User: An arginine on a helix of bacterial adenylate kinase, the target, pairs with an aspartate of this nanobody.

Target: MSQPARFRTLLILGAPGSGKGTQGKVLGAIPRFHHLACGDVFRSLDTRTPLGQKFVEYSSRGELVPDDLTVQLWHANINQRVDGHVFKPEIDFLVLDGIPRNVEQAKLMEKDIEVLKVFHLSCPDRTELARRLRKRALKDNRFDDANEAVIQQRFATYEAETKPILDYYAGDRICQIDASQPPAKVLYDIIAGVMTLEAWRDIEKMRV

Starting nanobody: EVQLVESGGGLVQAGGSLRLSCVASGIFSTYDFHAWYRQPPGNERDWVATINRKNTFYADSVKGRFTVSRDNAKNTLYLQMNSLEPEDTATYYCWDDLLEIWGQGTLVTVSS

Modelled complex:
Amino acid sequence: MSQPARFRTLLILGAPGSGKGTQGKVLGAIPRFHHLACGDVFRSLDTRTPLGQKFVEYSSRGELVPDDLTVQLWHANINQRVDGHVFKPEIDFLVLDGIPRNVEQAKLMEKDIEVLKVFHLSCPDRTELARRLRKRALKDNRFDDANEAVIQQRFATYEAETKPILDYYAGDRICQIDASQPPAKVLYDIIAGVMTLEAWRDIEKMRV
Amino acid sequence: EVQLVESGGGLVQAGGSLRLSCVASGIFSTYDFHAWYRQPPGNERDWVATINRKNTFYADSVKGRFTVSRDNAKNTLYLQMNSLEPEDTATYYCWDDLLEIWGQGTLVTVSS
């Protein structure tokens, strides 16, 4: 049997502080779900490979890495997981967090992923998101107005570059999740969204 | 795995200067924020300075005295500390926001 043409994929999107990484990790701990965060790709990058050397060329010059190189690095990473039997594309859902980072990456990934649902972790109260980011930094004992400017720049980058991904995908694939809820309720709503998928119902019908 | 290693700490007299370095064993991303934090003895960790591709940011207590910079070719984050005061005594840590990792720290002691 040939492998599926594209990975069955769930995207988790949200502004900084929305909890997307936490939710991705928890969902990925459930059988049939495999979580891959953008940071995972870069933490394990082997700079001695041809792709790794190309990344170093851009990074060492302080230049932005092209989107096609970023997608190639991601694709190499997920293929290693397939080859190692950690990700089993025939039976697993892929849960992506932090990639694609923009619409161009989403376009480049279309040949590799079939996006079944986009879970948008929405928290309209930017004061609450800023408070969550400060709480993470308060583990590190920080109380400073300059920290506010850093937080606001992170929001601006998300709004300009990542949030437009929501417009790229068809609206019936977008699942709005109220991220102001406790983490358990956020997870409950994500799982409820997963259970509406045809691919999930097909699994339930197999009841063997 | 990528690691961050701080160096350049030591004992210095008040009014003196030090330059701290943080070297990544892997790769810096120019998209993301890098930062310096410090932990005074017996206290919690405080934010000091942050840099991204275009901007630098400083805690009020260090503005005008400290300068953060990066050398992307060397995968190195710097903190130039001038006009040091005894209150600057701390272990200094670097932080990479993309990878969500800390360095192990370098101790700075400022004597009066």

How are substitutions judged?

Model: Each trial is compared with the parent, the best design so far. Both the complexes and the binding outcomes are computed, not measured. Numbering runs sequentially along each chain, making that pair target Arg154 and binder Asp97, in CDR3.

User: The first trial is F28Y+F33Q+D97W. Besides Asp97's salt bridge, binder Phe28 makes a backbone hydrogen bond to target Ser59, and Phe33 in CDR1 rests against target Val150, Gln153 and Arg154. What happens?

Model: Predicted affinity is far lower, with no reliable pose. Losing both aromatic packing and a salt bridge is a plausible cause.

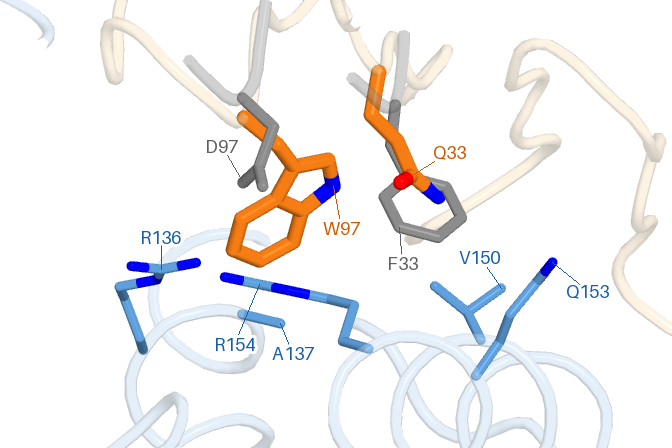
F33Q+D97W laid onto the parent's pose, with old side chains gray, new ones orange, and target residues, including Val150, Gln153 and Arg154, blue. The close-ups each come from a single predicted structure, whose polar contacts are dashed; the text follows the consensus of the predictions, so the two can differ.

User: What about F33Q+R53Y? Arg53, in CDR2, touches target Leu64.

Model: It comes out behind in the prediction and cannot be placed confidently. Glutamine may cover the target helix less well than phenylalanine, though R53Y could contribute.

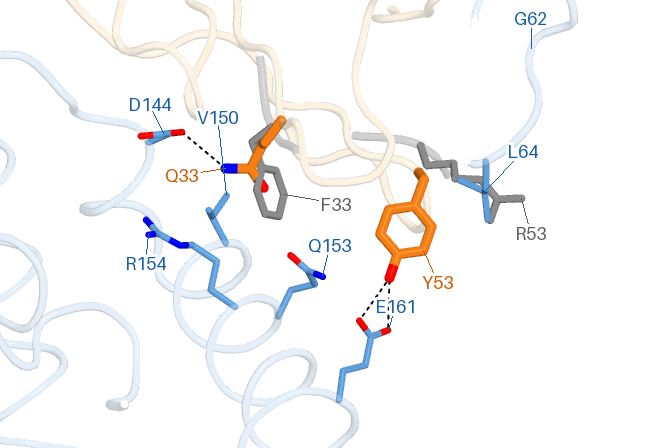
F33Q+R53Y near target Leu64, Val150 and Arg154.

User: And R53I+F57N+Y58N, all in CDR2? Phe57 lies against target Ala149, Val150 and Gln153; Tyr58 has no steady contact.

Model: This is predicted to bind more weakly. The pose is uncertain, but a small, polar asparagine probably replaces Phe57's packing poorly.

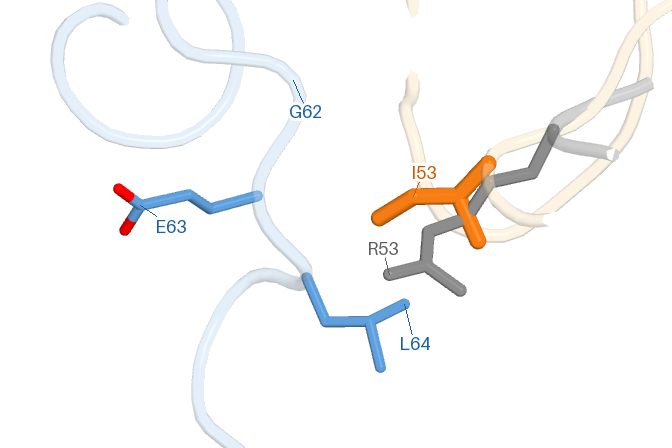
R53I beside target Gly62, Glu63 and Leu64.

User: In I27D+N55I+D97T, Ile27 of CDR1 starts against target Leu45, Thr47 and Phe55, while binder Asn55 grazes target Gln153. How does it fare?

Model: Predicted affinity is lower, and no dependable pose emerges. Aspartate brings charge to a largely nonpolar patch, and threonine cannot keep the salt bridge to target Arg154; either could hurt.

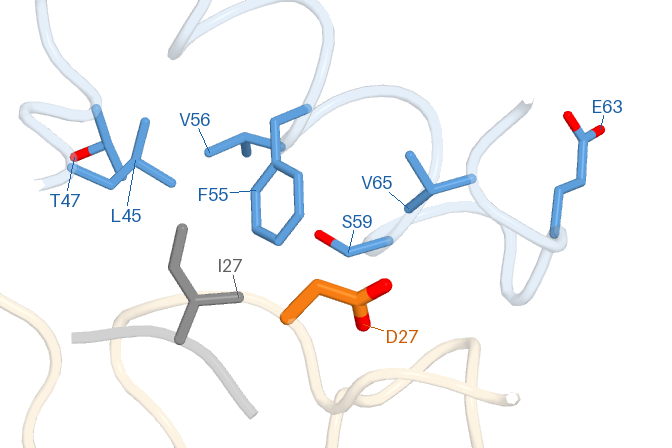
I27D near target Leu45, Thr47 and Phe55.

User: F33L+F57A changes both binder rings touching target Val150. What follows?

Model: It falls behind in the prediction, without a trustworthy pose. Both replacements are nonpolar, which suggests that size or ring shape also matters here.

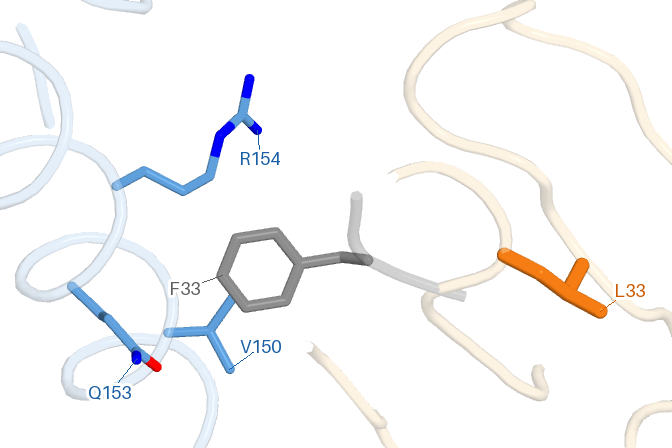
F33L laid onto the parent's pose, by target Val150, Gln153 and Arg154.

User: How about K54E+A59K? Neither CDR2 residue steadily touches the target.

Model: It comes out ahead in the prediction and becomes the parent. The new residues also lack steady contacts. Elsewhere, binder Ile27 reaches target Phe42 and binder Arg53 hydrogen-bonds to the backbone of target Gly62, while binder Asp32 loses its salt bridge to target Arg101. These contacts do not clearly explain the gain.

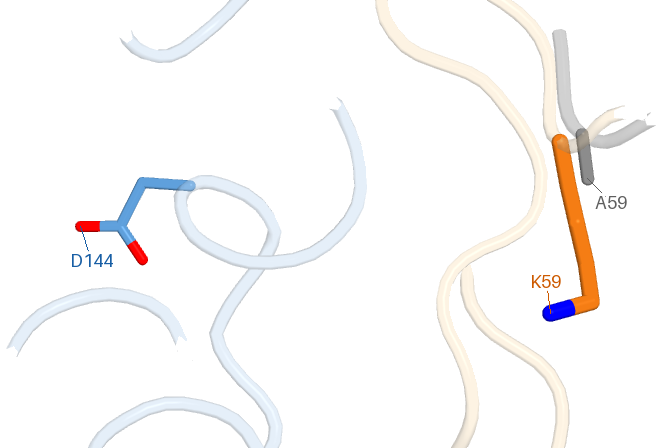
A59K with target Asp144.

User: What does F28L+T30I+D97E do? Thr30, in CDR1, touches target Gly62 and hydrogen-bonds to the backbone of target Glu63.

Model: It is predicted to bind more weakly. Binder Leu28 keeps the backbone bond and Glu97 the salt bridge, while Ile30 touches target Gly62 and Glu63 without threonine's hydrogen bond. Binder Asp32 regains its bridge, but Arg53's new bond goes, as does a bridge from binder Glu100 to target Arg142. The longer side chains at 30 and 97 may nudge the loops.

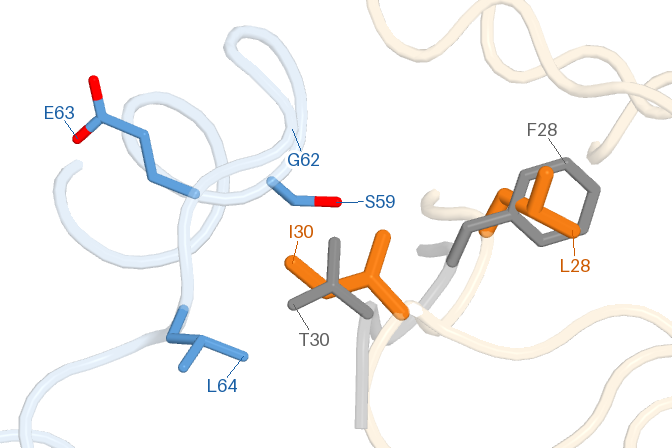
F28L+T30I beside target Ser59, Gly62 and Glu63.

User: And F33L+L99I? Leu99, in CDR3, contacts target Phe42 and Arg43, with a backbone hydrogen bond to the latter.

Model: Predicted affinity is lower, with the pose unresolved. Isoleucine's branching near the backbone might disturb that fit, or losing the binder's Phe33 ring might suffice.

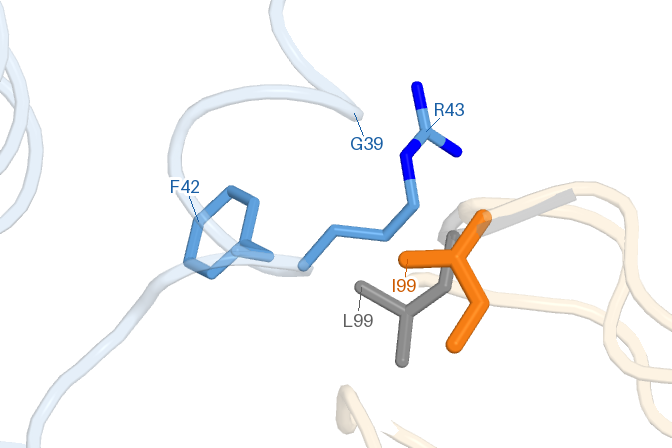
L99I near target Gly39, Phe42 and Arg43.

User: F57S+D97W changes the binder ring on target Ala149 and Val150, plus the partner of target Arg154. What is the result?

Model: It comes out far behind in the prediction and has no convincing pose. Both trials containing D97W fare very poorly, suggesting that a bulky, neutral ring suits this position badly, though neither isolates it.

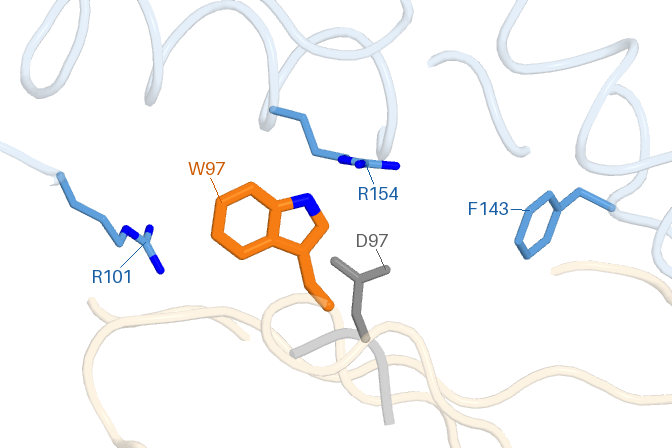
D97W among target Arg101, Phe143 and Arg154.

User: What about Y31H+L98P? Tyr31, in CDR1, touches target Leu64, Val65 and Arg101 and hydrogen-bonds to Val65's backbone. Leu98, in CDR3, meets target Phe42.

Model: The variant is predicted to bind far more weakly, and its placement is unclear. Histidine may lack tyrosine's reach, and proline could distort CDR3.

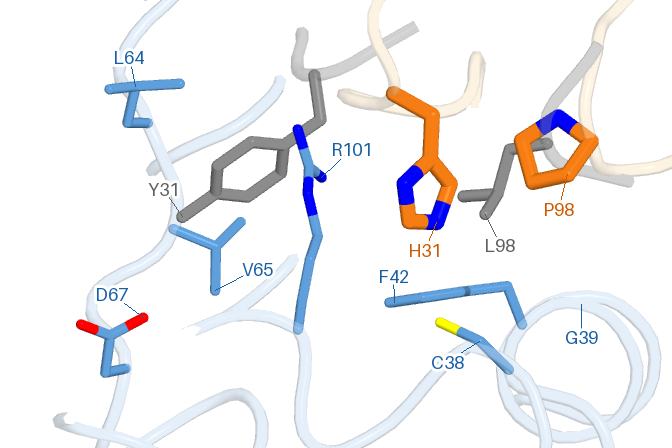
Y31H+L98P with target Phe42, Leu64, Val65 and Arg101.

User: In A35W+I101E, binder Ala35 has no steady contact and Ile101 only brushes target Arg43. How does that go?

Model: Predicted affinity is far lower. No reliable pose results, and the old contacts do not explain the drop. The substitutions might disrupt the nanobody's own packing.

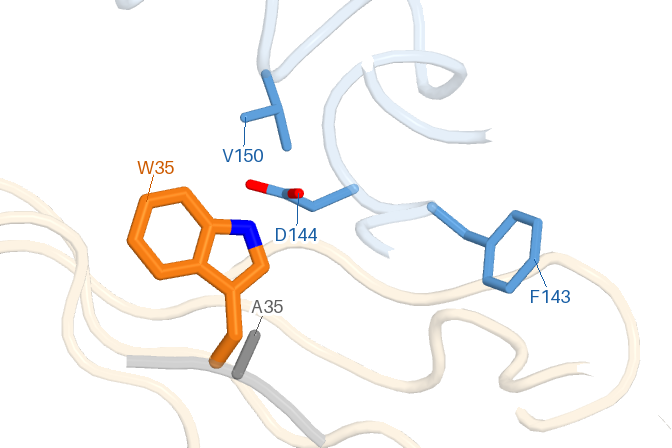
A35W with target Phe143, Asp144 and Val150.

User: And Y31R+H34Q+F57W? Binder Tyr31 sits by target Leu64, Phe57 lies on target Val150, and His34 has no steady contact.

Model: It comes out far ahead in the prediction and becomes the parent. Binder Arg31 still touches target Leu64 and Arg101 and forms salt bridges with target Asp67 and Glu161, which may outweigh repulsion from Arg101. Binder Trp57 covers target Val150 and Gln153, Gln34 makes no steady contact, and Asp32 bridges to target Arg101 again. Charge pairing and a broader ring could both help.

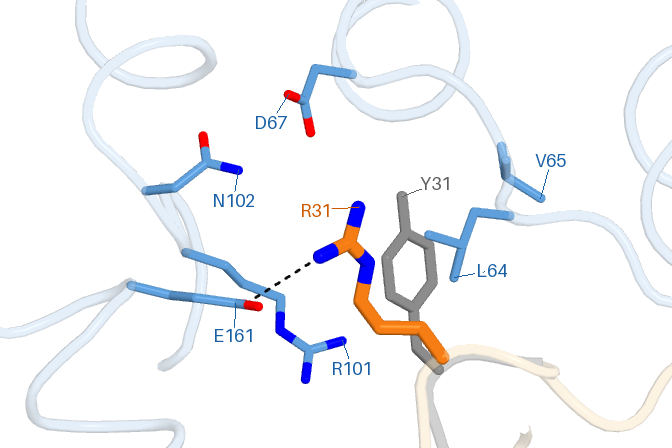
Y31R among target Leu64, Asp67, Arg101 and Glu161.

User: What of F33K+T50V? Like Phe33, Thr50 in CDR2 touches target Val150.

Model: Predicted affinity is much lower. The pose shifts: both new residues meet target Phe143, and binder Lys33 keeps target Val150 but leaves Gln153 and Arg154. Binder Arg31 loses its bridge to target Asp67. A flexible, positive side chain probably makes a poor substitute for a ring beside Arg154.

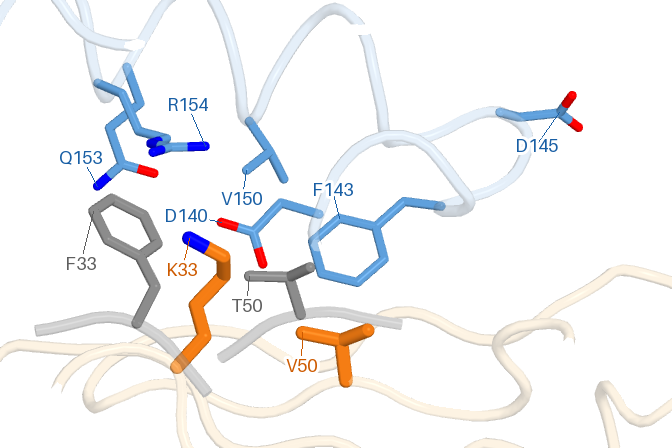
F33K+T50V near target Phe143, Val150 and Arg154.

User: How does T30V+Y58R compare? Binder Thr30 still bonds to target Glu63's backbone, and Tyr58 now skims target Asn147.

Model: It is predicted to bind more tightly and becomes the parent. Binder Val30 nestles against target Gly62, Glu63 and Leu64, while Arg58 only grazes target Asp144 and Ala146. Binder Asp60 gains a backbone hydrogen bond to target Asp144, despite nearby like charges, and Arg31 loses its bridge to target Asp67. Valine's compact packing may repay the lost hydrogen bond, but R58's share cannot be separated.

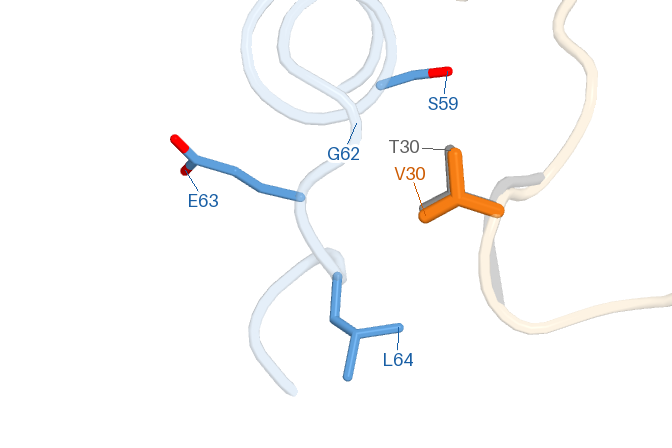
T30V beside target Gly62, Glu63 and Leu64.

User: And I27P+R53W+D97E? Binder Ile27 currently touches target Leu45 and Phe55, with Arg53 on target Leu64 and Asp97 paired with target Arg154.

Model: It comes out behind in the prediction. Binder Pro27 contacts target Thr47, Phe55 and Val56, while Trp53 and Glu97 keep their predecessors' partners. The contacts offer no clear cause, though both trials with D97E lose despite keeping the bridge, hinting that length matters.

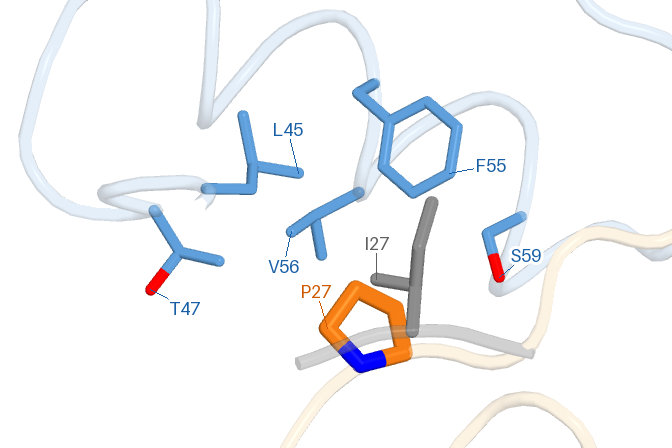
I27P near target Leu45, Thr47, Phe55 and Val56.

User: Which design is best overall, and what does this target want?

Model: The best carries T30V+Y31R+H34Q+K54E+F57W+Y58R+A59K, and its predicted affinity is far higher than the starting design's. In its confidently modelled interface, binder Lys59 also forms a salt bridge with target Asp140.

Final nanobody: EVQLVESGGGLVQAGGSLRLSCVASGIFSVRDFQAWYRQPPGNERDWVATINRENTWRKDSVKGRFTVSRDNAKNTLYLQMNSLEPEDTATYYCWDDLLEIWGQGTLVTVSS

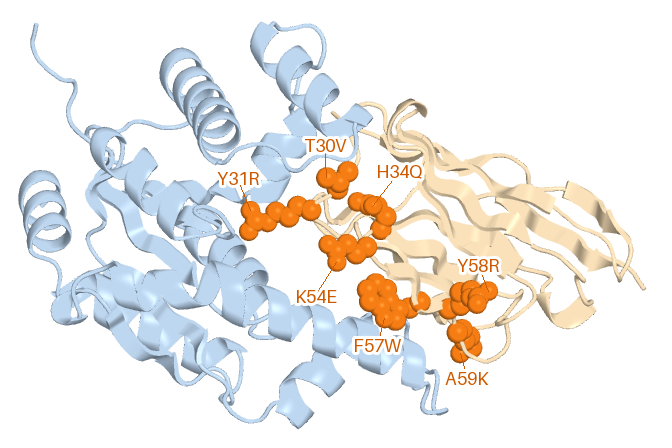
The final complex, with the target pale blue, the binder pale orange and substituted side chains as orange spheres.

Because substitutions come in groups, preferences at single positions are inferences. The predictions favor aromatic rings at binder positions 33 and 57, over target Val150 and Gln153. They favor aliphatic side chains nearby: Ile27 against target Leu45 and Phe55, Val30 along target Gly62 to Leu64, and Leu98 and Leu99 on target Phe42. They also favor matched charges, with binder Asp97, Asp32 and Arg31 facing target Arg154, Arg101 and Glu161, respectively.

They weigh against removing the rings at binder 33 or 57, replacing Asp97 (especially with tryptophan), putting aspartate at 27 or proline at 27 or 98, and combining bulk at 35 with charge at 101.